Substitutions in a minibinder modelled against Gar1

A lone aspartate stood out at the binding site, in a strand otherwise made of methionine, isoleucine, glycine and proline. The target was Gar1, a protein of the H/ACA RNA-protein complex from Ignisphaera aggregans, and the binder was an 84-residue miniprotein. Nothing was measured: every structure and outcome came from computation.

Target sequence: MRTFSSLGPVEIVTKSKLILVKLDSSRNIPEIGSIVTDANGNYIGKIMDIIGPIDRAYAVIKPRSYAMLSSIKTSTVLFYRPRIQQKYCTSRGKRK

Starting binder sequence: ESLVERLRREYASRARFEADGITLTFEGLELRERPGYVAVEFYYRVERPDGTEQEFVRKQRPKGSEPPSYARAAELVLEVAALQ

Backbone model:
Amino acid sequence: MRTFSSLGPVEIVTKSKLILVKLDSSRNIPEIGSIVTDANGNYIGKIMDIIGPIDRAYAVIKPRSYAMLSSIKTSTVLFYRPRIQQKYCTSRGKRK
Amino acid sequence: ESLVERLRREYASRARFEADGITLTFEGLELRERPGYVAVEFYYRVERPDGTEQEFVRKQRPKGSEPPSYARAAELVLEVAALQ
């Protein structure tokens, strides 16, 4: 089943050990709790927050473990798996 | 008491947070009805050392017994604001 969408490249790993990915304003906003993987499908963590300027937000990802953070670099491209029913094209008006 | 009511109570007074010359002021929250759940949007004003101001939003989906973490959220919002 092909259910993963591009989330984007890692911007930074915060001092609180969270991964930030800047979202493109032209894309759908991922749902909180979505599973995040690398390009090979390895589980990275889950989206815990969407935070940022109204017209540009970051996805905040809680990693599955602190040990894996050493392998996460700026520009690493991440992907997310939409939660149940996102495949039904239930688009929402975006907030900028 | 519902999770939404707890969130409103914890944010009832406006809060100001500061780090690295950036000031974050909580301005309020809105509830957004979605199919099968209620989403919460938190609004903040970011004031930078050069005097510029920008509005930030934090989007959350509360889950049943999952507790809110407003202090940690404020720290995270400040970290994101510092990237700009």

In the starting model, the binder's fourth strand lay alongside the target strand carrying that aspartate, Asp49, and formed backbone hydrogen bonds with target Ile50 and Gly52. The binder's second helix covered a neighbouring nonpolar patch that included target Ile12, Leu18, Ile51 and Tyr58. Each mutant was made from, and compared with, the best design up to that point, called the baseline.

Mutant 1. Glutamine in place of Tyr43, in the binder's third strand, made no appreciable difference to the prediction. Neither side chain touched the target consistently. Elsewhere, binder Arg34 gained a salt bridge to target Glu31 and binder Arg58 stopped packing against target Asp49. The starting design remained the baseline.

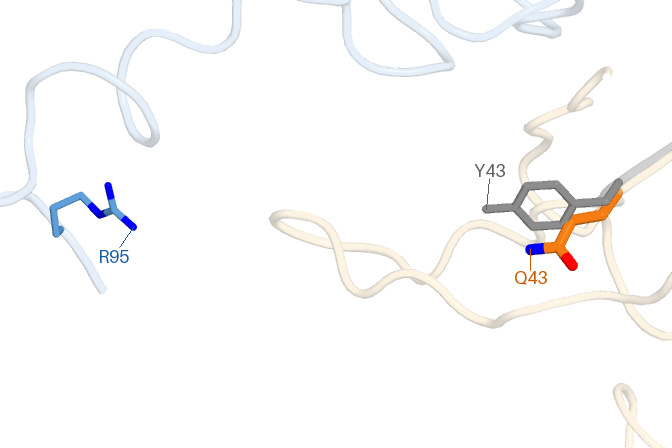
Glutamine in place of binder Tyr43, near target Arg95, with the old side chain gray, the new one orange and target residues blue. Dashes in these pictures mark polar contacts in a single prediction; the discussion ignores those that don't recur across predictions.

Mutant 2. Proline in place of Glu30, in the second strand, was expected to hurt and was not kept. Neither residue had a steady target contact. Proline lacks a backbone amide hydrogen and fits poorly within strands, so it may have disturbed the binder's own sheet.

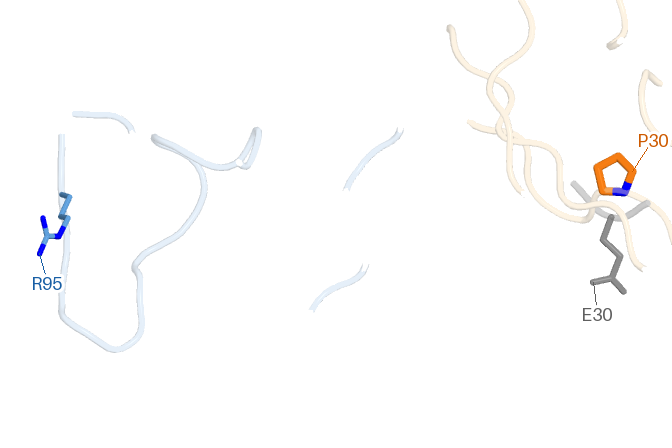
Proline in place of binder Glu30, with target Arg95.

Mutant 3. With leucine in place of Lys59, in the fourth strand, the prediction was essentially level, and the baseline stood. Both residues packed against target Ile50 and hydrogen-bonded to its backbone. Leucine could offer the same main chain and a nonpolar surface, which suggested that the lysine's charge mattered little.

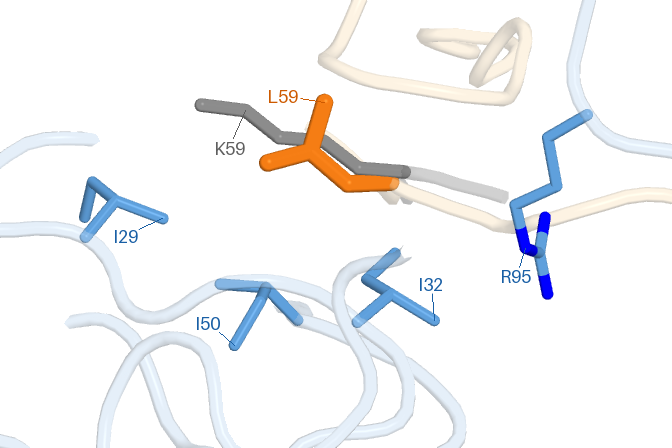
Leucine in place of binder Lys59, with target Ile29, Ile32, Ile50 and Arg95.

Mutant 4. Leucine in place of Arg61, in the loop after the fourth strand, gave a predicted loss and was set aside. The arginine had rested on target Ile32, close to the like charge of target Arg83. Leucine removed that potential repulsion and touched both Ile32 and Glu31 of the target, so the contacts did not account for the loss.

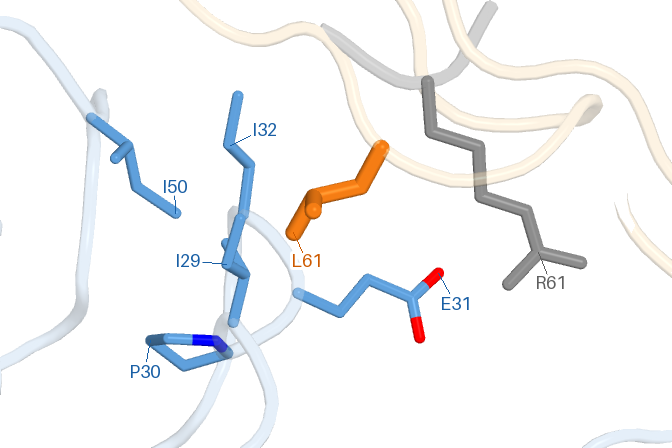
Leucine in place of binder Arg61, with target Ile29, Pro30, Glu31, Ile32 and Ile50, and the old binder superimposed on the new pose.

Mutant 5. Glutamate in place of Lys63 was neutral in the prediction and was not adopted. This loop position made no lasting contact with the target in either form, which probably explained why reversing its charge was tolerated.

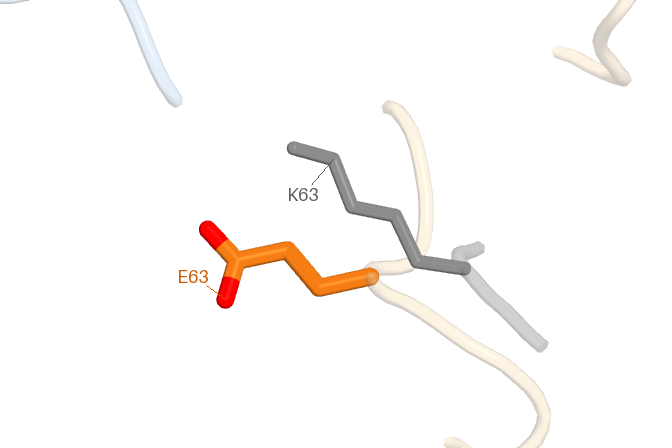
Glutamate in place of binder Lys63, with the old binder superimposed on the new pose and no target residue near enough to show.

Mutant 6. Valine in place of Phe56, in the fourth strand, was expected to hurt severely and was discarded. The phenyl ring had lain over target Gly52 and Pro53, whereas the mutant could not be placed reliably on the target. Glycine leaves the backbone exposed and proline stacks well with aromatic rings, so valine was probably too small to cover this surface.

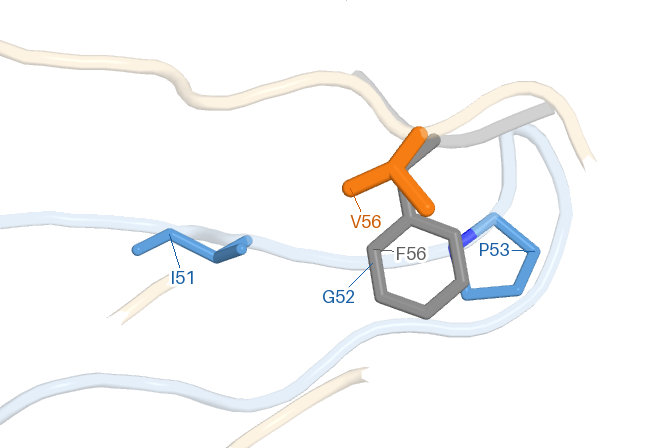
Valine in place of binder Phe56, with target Ile51, Gly52 and Pro53.

Mutant 7. Tyrosine in place of Arg58, also in the fourth strand, produced a predicted loss, leaving the baseline unchanged. Both side chains packed against target Asp49 and Ile51, but the salt bridge to Asp49 became a hydrogen bond. Binder Tyr43 reached target Ile54, while binder Leu83 lost contact with the target's Tyr58. The long, rigid side chain may have fitted less comfortably than the flexible arginine.

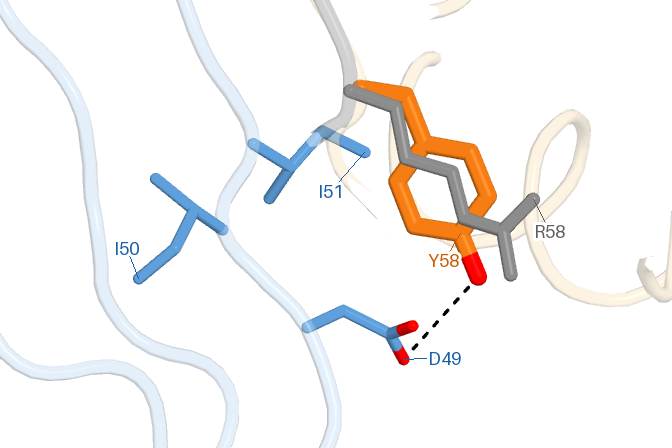
Tyrosine in place of binder Arg58, with target Asp49, Ile50 and Ile51.

Mutant 8. Aspartate in place of Glu30 brought neither a predicted gain nor a loss and was not retained. The shorter acid also stayed clear of the target. Its tolerance supported the inference that proline's effect here had arisen through the binder's backbone.

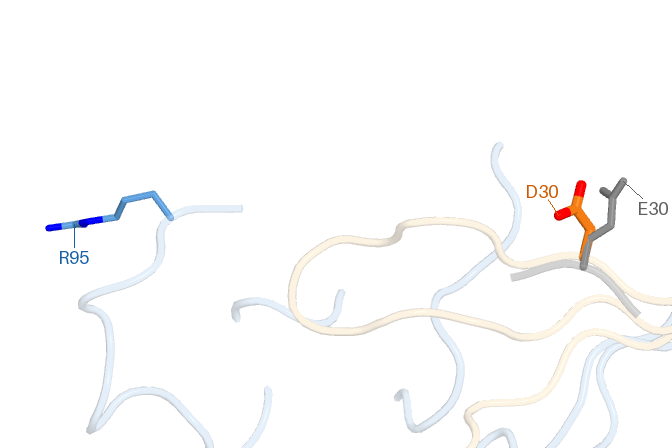
Aspartate in place of binder Glu30, with target Arg95.

Mutant 9. Phenylalanine in place of Arg58 was expected to hurt and was dropped. The model gave no dependable binding arrangement, so new contacts could not be assigned. Unlike arginine or tyrosine, phenylalanine has no side-chain hydrogen-bond donor, and it may have left target Asp49 without a polar partner.

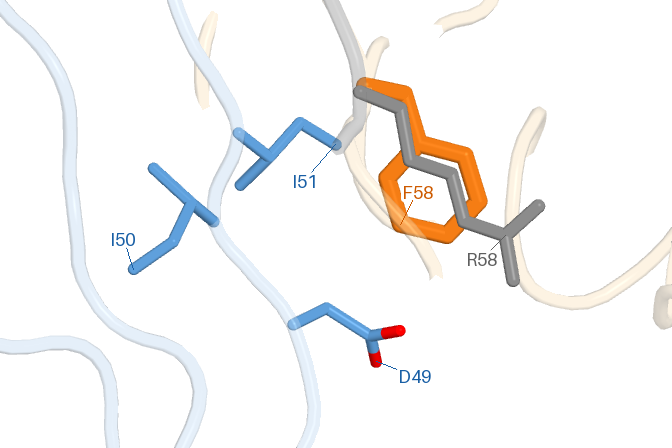
Phenylalanine in place of binder Arg58, with target Asp49, Ile50 and Ile51.

Mutant 10. Tryptophan in place of Phe56 gave a predicted gain and became the baseline. The larger ring still covered target Gly52 and Pro53 and now reached Ile51 as well. The binder shifted, bringing its Tyr43 onto target Ile54 and its Leu76 against target Asp49, while the helix lost contact with target Leu18 and Tyr58. Together with the valine result, this suggested that the patch favored a broad aromatic face.

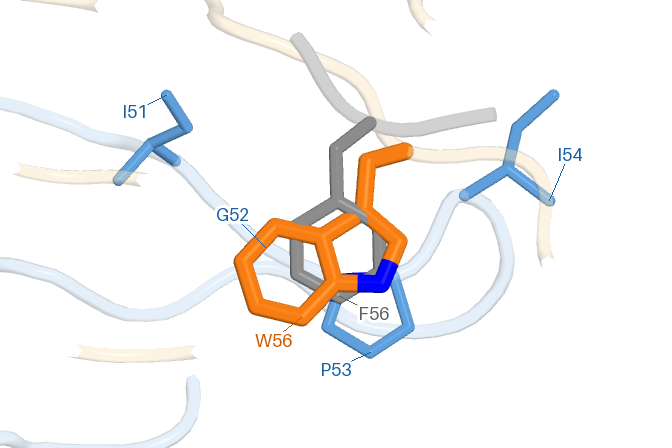
Tryptophan in place of binder Phe56, with target Ile51, Gly52, Pro53 and Ile54.

Mutant 11. Isoleucine in place of Ala39, leucine in place of Glu55 and tyrosine in place of Arg61 were together expected to hurt, and none was kept. The binder moved on the target. Position 39, in the third strand, lost a glancing contact with target Ile29, and position 61 exchanged target Glu31 for Ile32. Leu55 preserved the glutamate's packing and backbone hydrogen bond with target Ile54. The loss could not be assigned to one substitution, although replacing Arg61 alone had also been unfavorable.

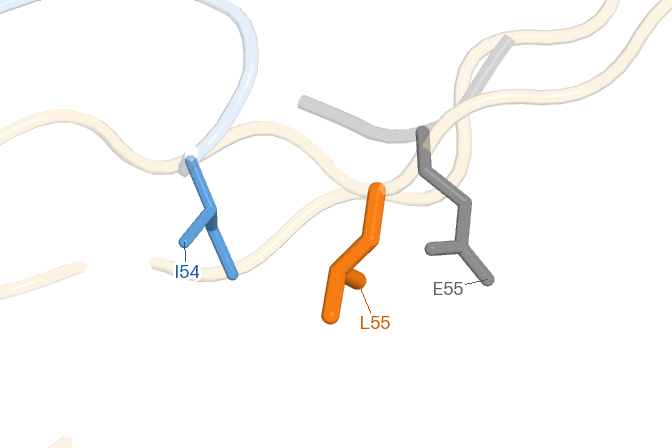
Leucine in place of binder Glu55, with target Ile54.

Mutant 12. Glycine in place of Pro35, arginine in place of Trp56 and valine in place of Arg61 led to a large predicted loss and were rejected. No credible bound pose remained. In the baseline, the loop proline had grazed target Asn28, the tryptophan had covered target Ile51 to Pro53, and the arginine had touched target Glu31. Removing the aromatic ring was a plausible cause, but the other substitutions could have contributed.

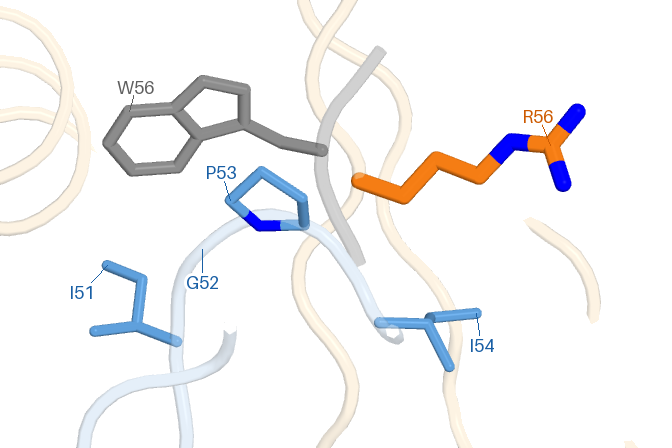
Arginine in place of binder Trp56, with target Ile51, Gly52, Pro53 and Ile54.

Mutant 13. Histidine in place of Arg58 was expected to help greatly and was carried forward with Trp56. It packed against target Asp49 and Ile51 and replaced the salt bridge to Asp49 with a hydrogen bond. Binder Gln60 gave up its own hydrogen bond to Asp49. Binder Arg34 gained a salt bridge to target Glu31, and binder Tyr37 hydrogen-bonded to Glu31 and the backbone of target Ile32. Tyrosine at position 58 had made the same kinds of direct contact as histidine, so the advantage may have lain in histidine's compactness, although tyrosine had been tested alongside Phe56.

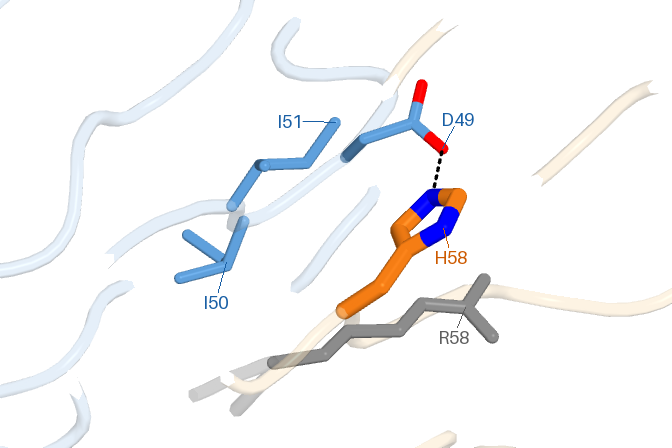
Histidine in place of binder Arg58, with target Asp49, Ile50 and Ile51.

Mutant 14. Tyrosine in place of Leu83, at the end of the second helix, left the prediction about where it was and was not adopted. It kept the contact with target Ile12, reached Thr14 and hydrogen-bonded to the backbone of Lys15. Binder Glu79 also gained a hydrogen bond to the backbone of target Ser16. These additions at the rim, perhaps offset by competition from water, brought no evident benefit.

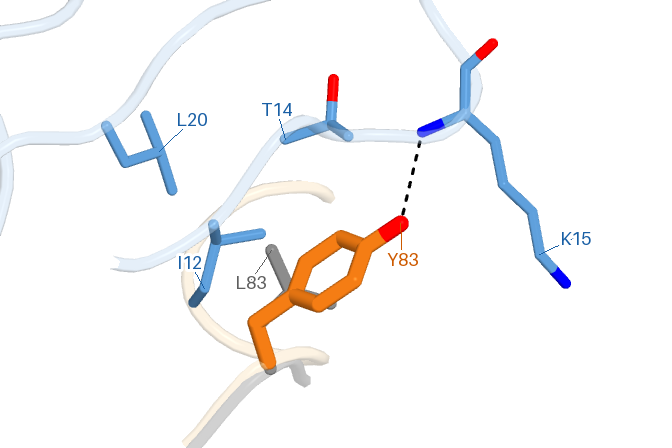
Tyrosine in place of binder Leu83, with target Ile12, Thr14, Lys15 and Leu20.

Mutant 15. Arginine in place of Gly28, in the second strand, had no notable predicted effect, and the baseline was retained. Even this long side chain made no steady contact with the target.

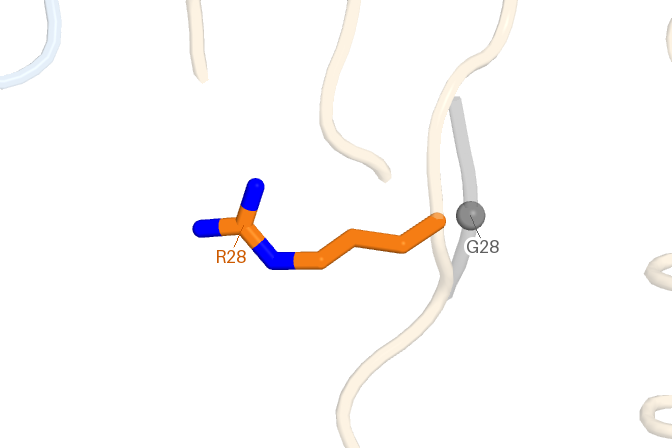
Arginine in place of binder Gly28, with no target residue near enough to show.

Mutant 16. Threonine in place of Leu76, in the second helix, caused a large predicted loss and was not kept. Both residues touched target Ile51. Elsewhere, binder Tyr37 lost its hydrogen bond to the backbone of target Ile32, and binder Glu79 gained one to that of Ser16. These changes hardly explained so large an effect. Threonine, being smaller, polar and less suited to helices, may have weakened the nonpolar packing or the helix itself.

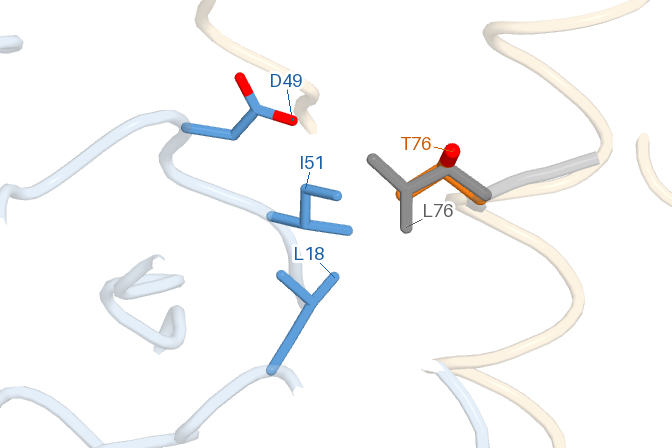
Threonine in place of binder Leu76, with target Leu18, Asp49 and Ile51.

Mutant 17. Glutamine in place of Glu55, arginine in place of Gln60 and arginine in place of Tyr70 yielded a predicted gain, and all three entered the baseline. Gln55 kept the packing and backbone hydrogen bond with target Ile54, while position 70, in the second helix, stayed away from the target. Gln60 had only brushed target Ile32 and Asp49, whereas Arg60 packed against Asp49 and formed a salt bridge with it. Binder Glu79 gained a hydrogen bond to the backbone of target Ser16, and the polar contacts of binder Arg34 and Tyr37 disappeared. The new salt bridge was an attractive explanation, but no mutant isolated it.

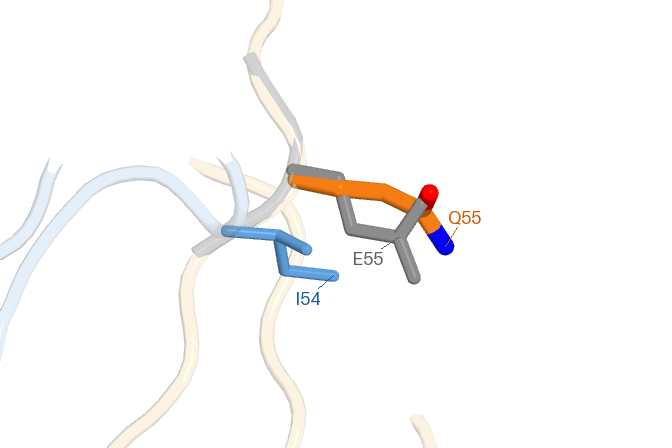
Glutamine in place of binder Glu55, with target Ile54.

Mutant 18. Isoleucine in place of Val57, tyrosine in place of His58 and lysine in place of Arg60 were expected to hurt substantially, and the baseline stood. Ile57 kept the backbone hydrogen bond to target Gly52 and the packing on Ile54. The new tyrosine reproduced histidine's contacts with target Asp49 and Ile51, and Lys60 retained the salt bridge to Asp49 without packing against it. Binder Val77 lost contact with target Ile51, while binder Tyr37 touched Glu31. Tyrosine had fared poorly at position 58 before, but its share of this loss could not be separated.

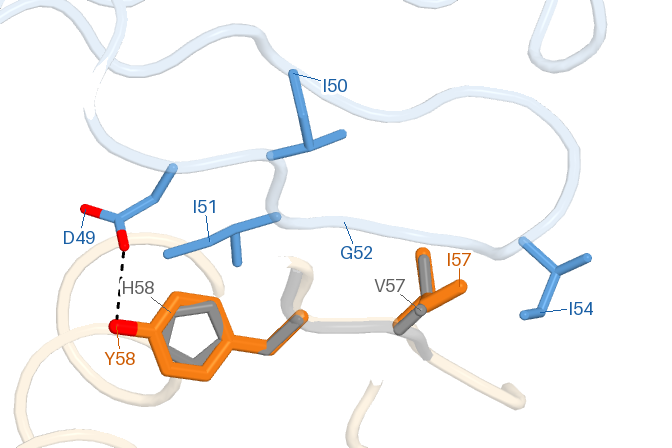
Isoleucine in place of binder Val57 and tyrosine in place of binder His58, with target Asp49, Ile50, Ile51, Gly52 and Ile54.

The best design overall was mutant 17, which carried Gln55, Trp56, His58, Arg60 and Arg70. It showed a large predicted gain over the starting design, and its interface was modelled with confidence.

Final binder sequence: ESLVERLRREYASRARFEADGITLTFEGLELRERPGYVAVEFYYRVERPDGTEQQWVHKRRPKGSEPPSRARAAELVLEVAALQ

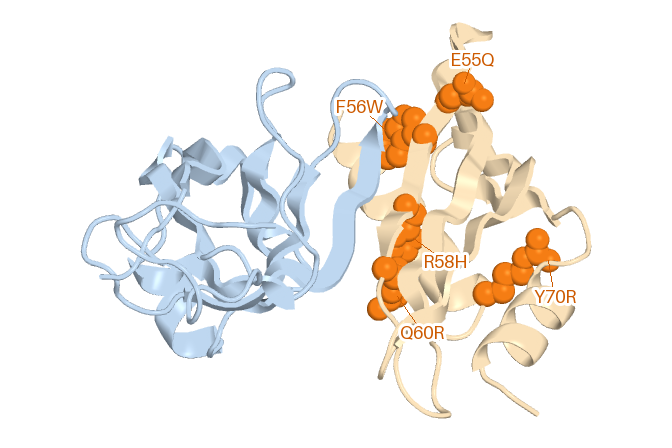
The final complex, with the target pale blue, the binder pale orange and the side chains that differ from the start as orange spheres.

The predictions favored a binder strand paired with the target's, with backbone hydrogen bonds from binder positions 55, 57 and 59 to target Ile54, Gly52 and Ile50. Along it, position 56 called for a large aromatic ring over target Ile51 to Pro53, and position 58 for a compact hydrogen-bonding side chain beside target Asp49, with tryptophan and histidine the best of those tried. Arginine at position 60 gave Asp49 a charged partner, though its separate value was untested, and Arg61 was best retained against target Glu31 and Ile32. On the helix, nonpolar Leu76, Val77 and Val80 covered target Ile51, with Val80 also reaching target Leu20 and Tyr58, and Leu83 resting on target Ile12. The predictions argued against a small side chain at 56, phenylalanine or tyrosine at 58, leucine at 61, threonine at 76 and proline within the second strand. Charge changes away from the interface and extra contacts at its rim offered little on their own.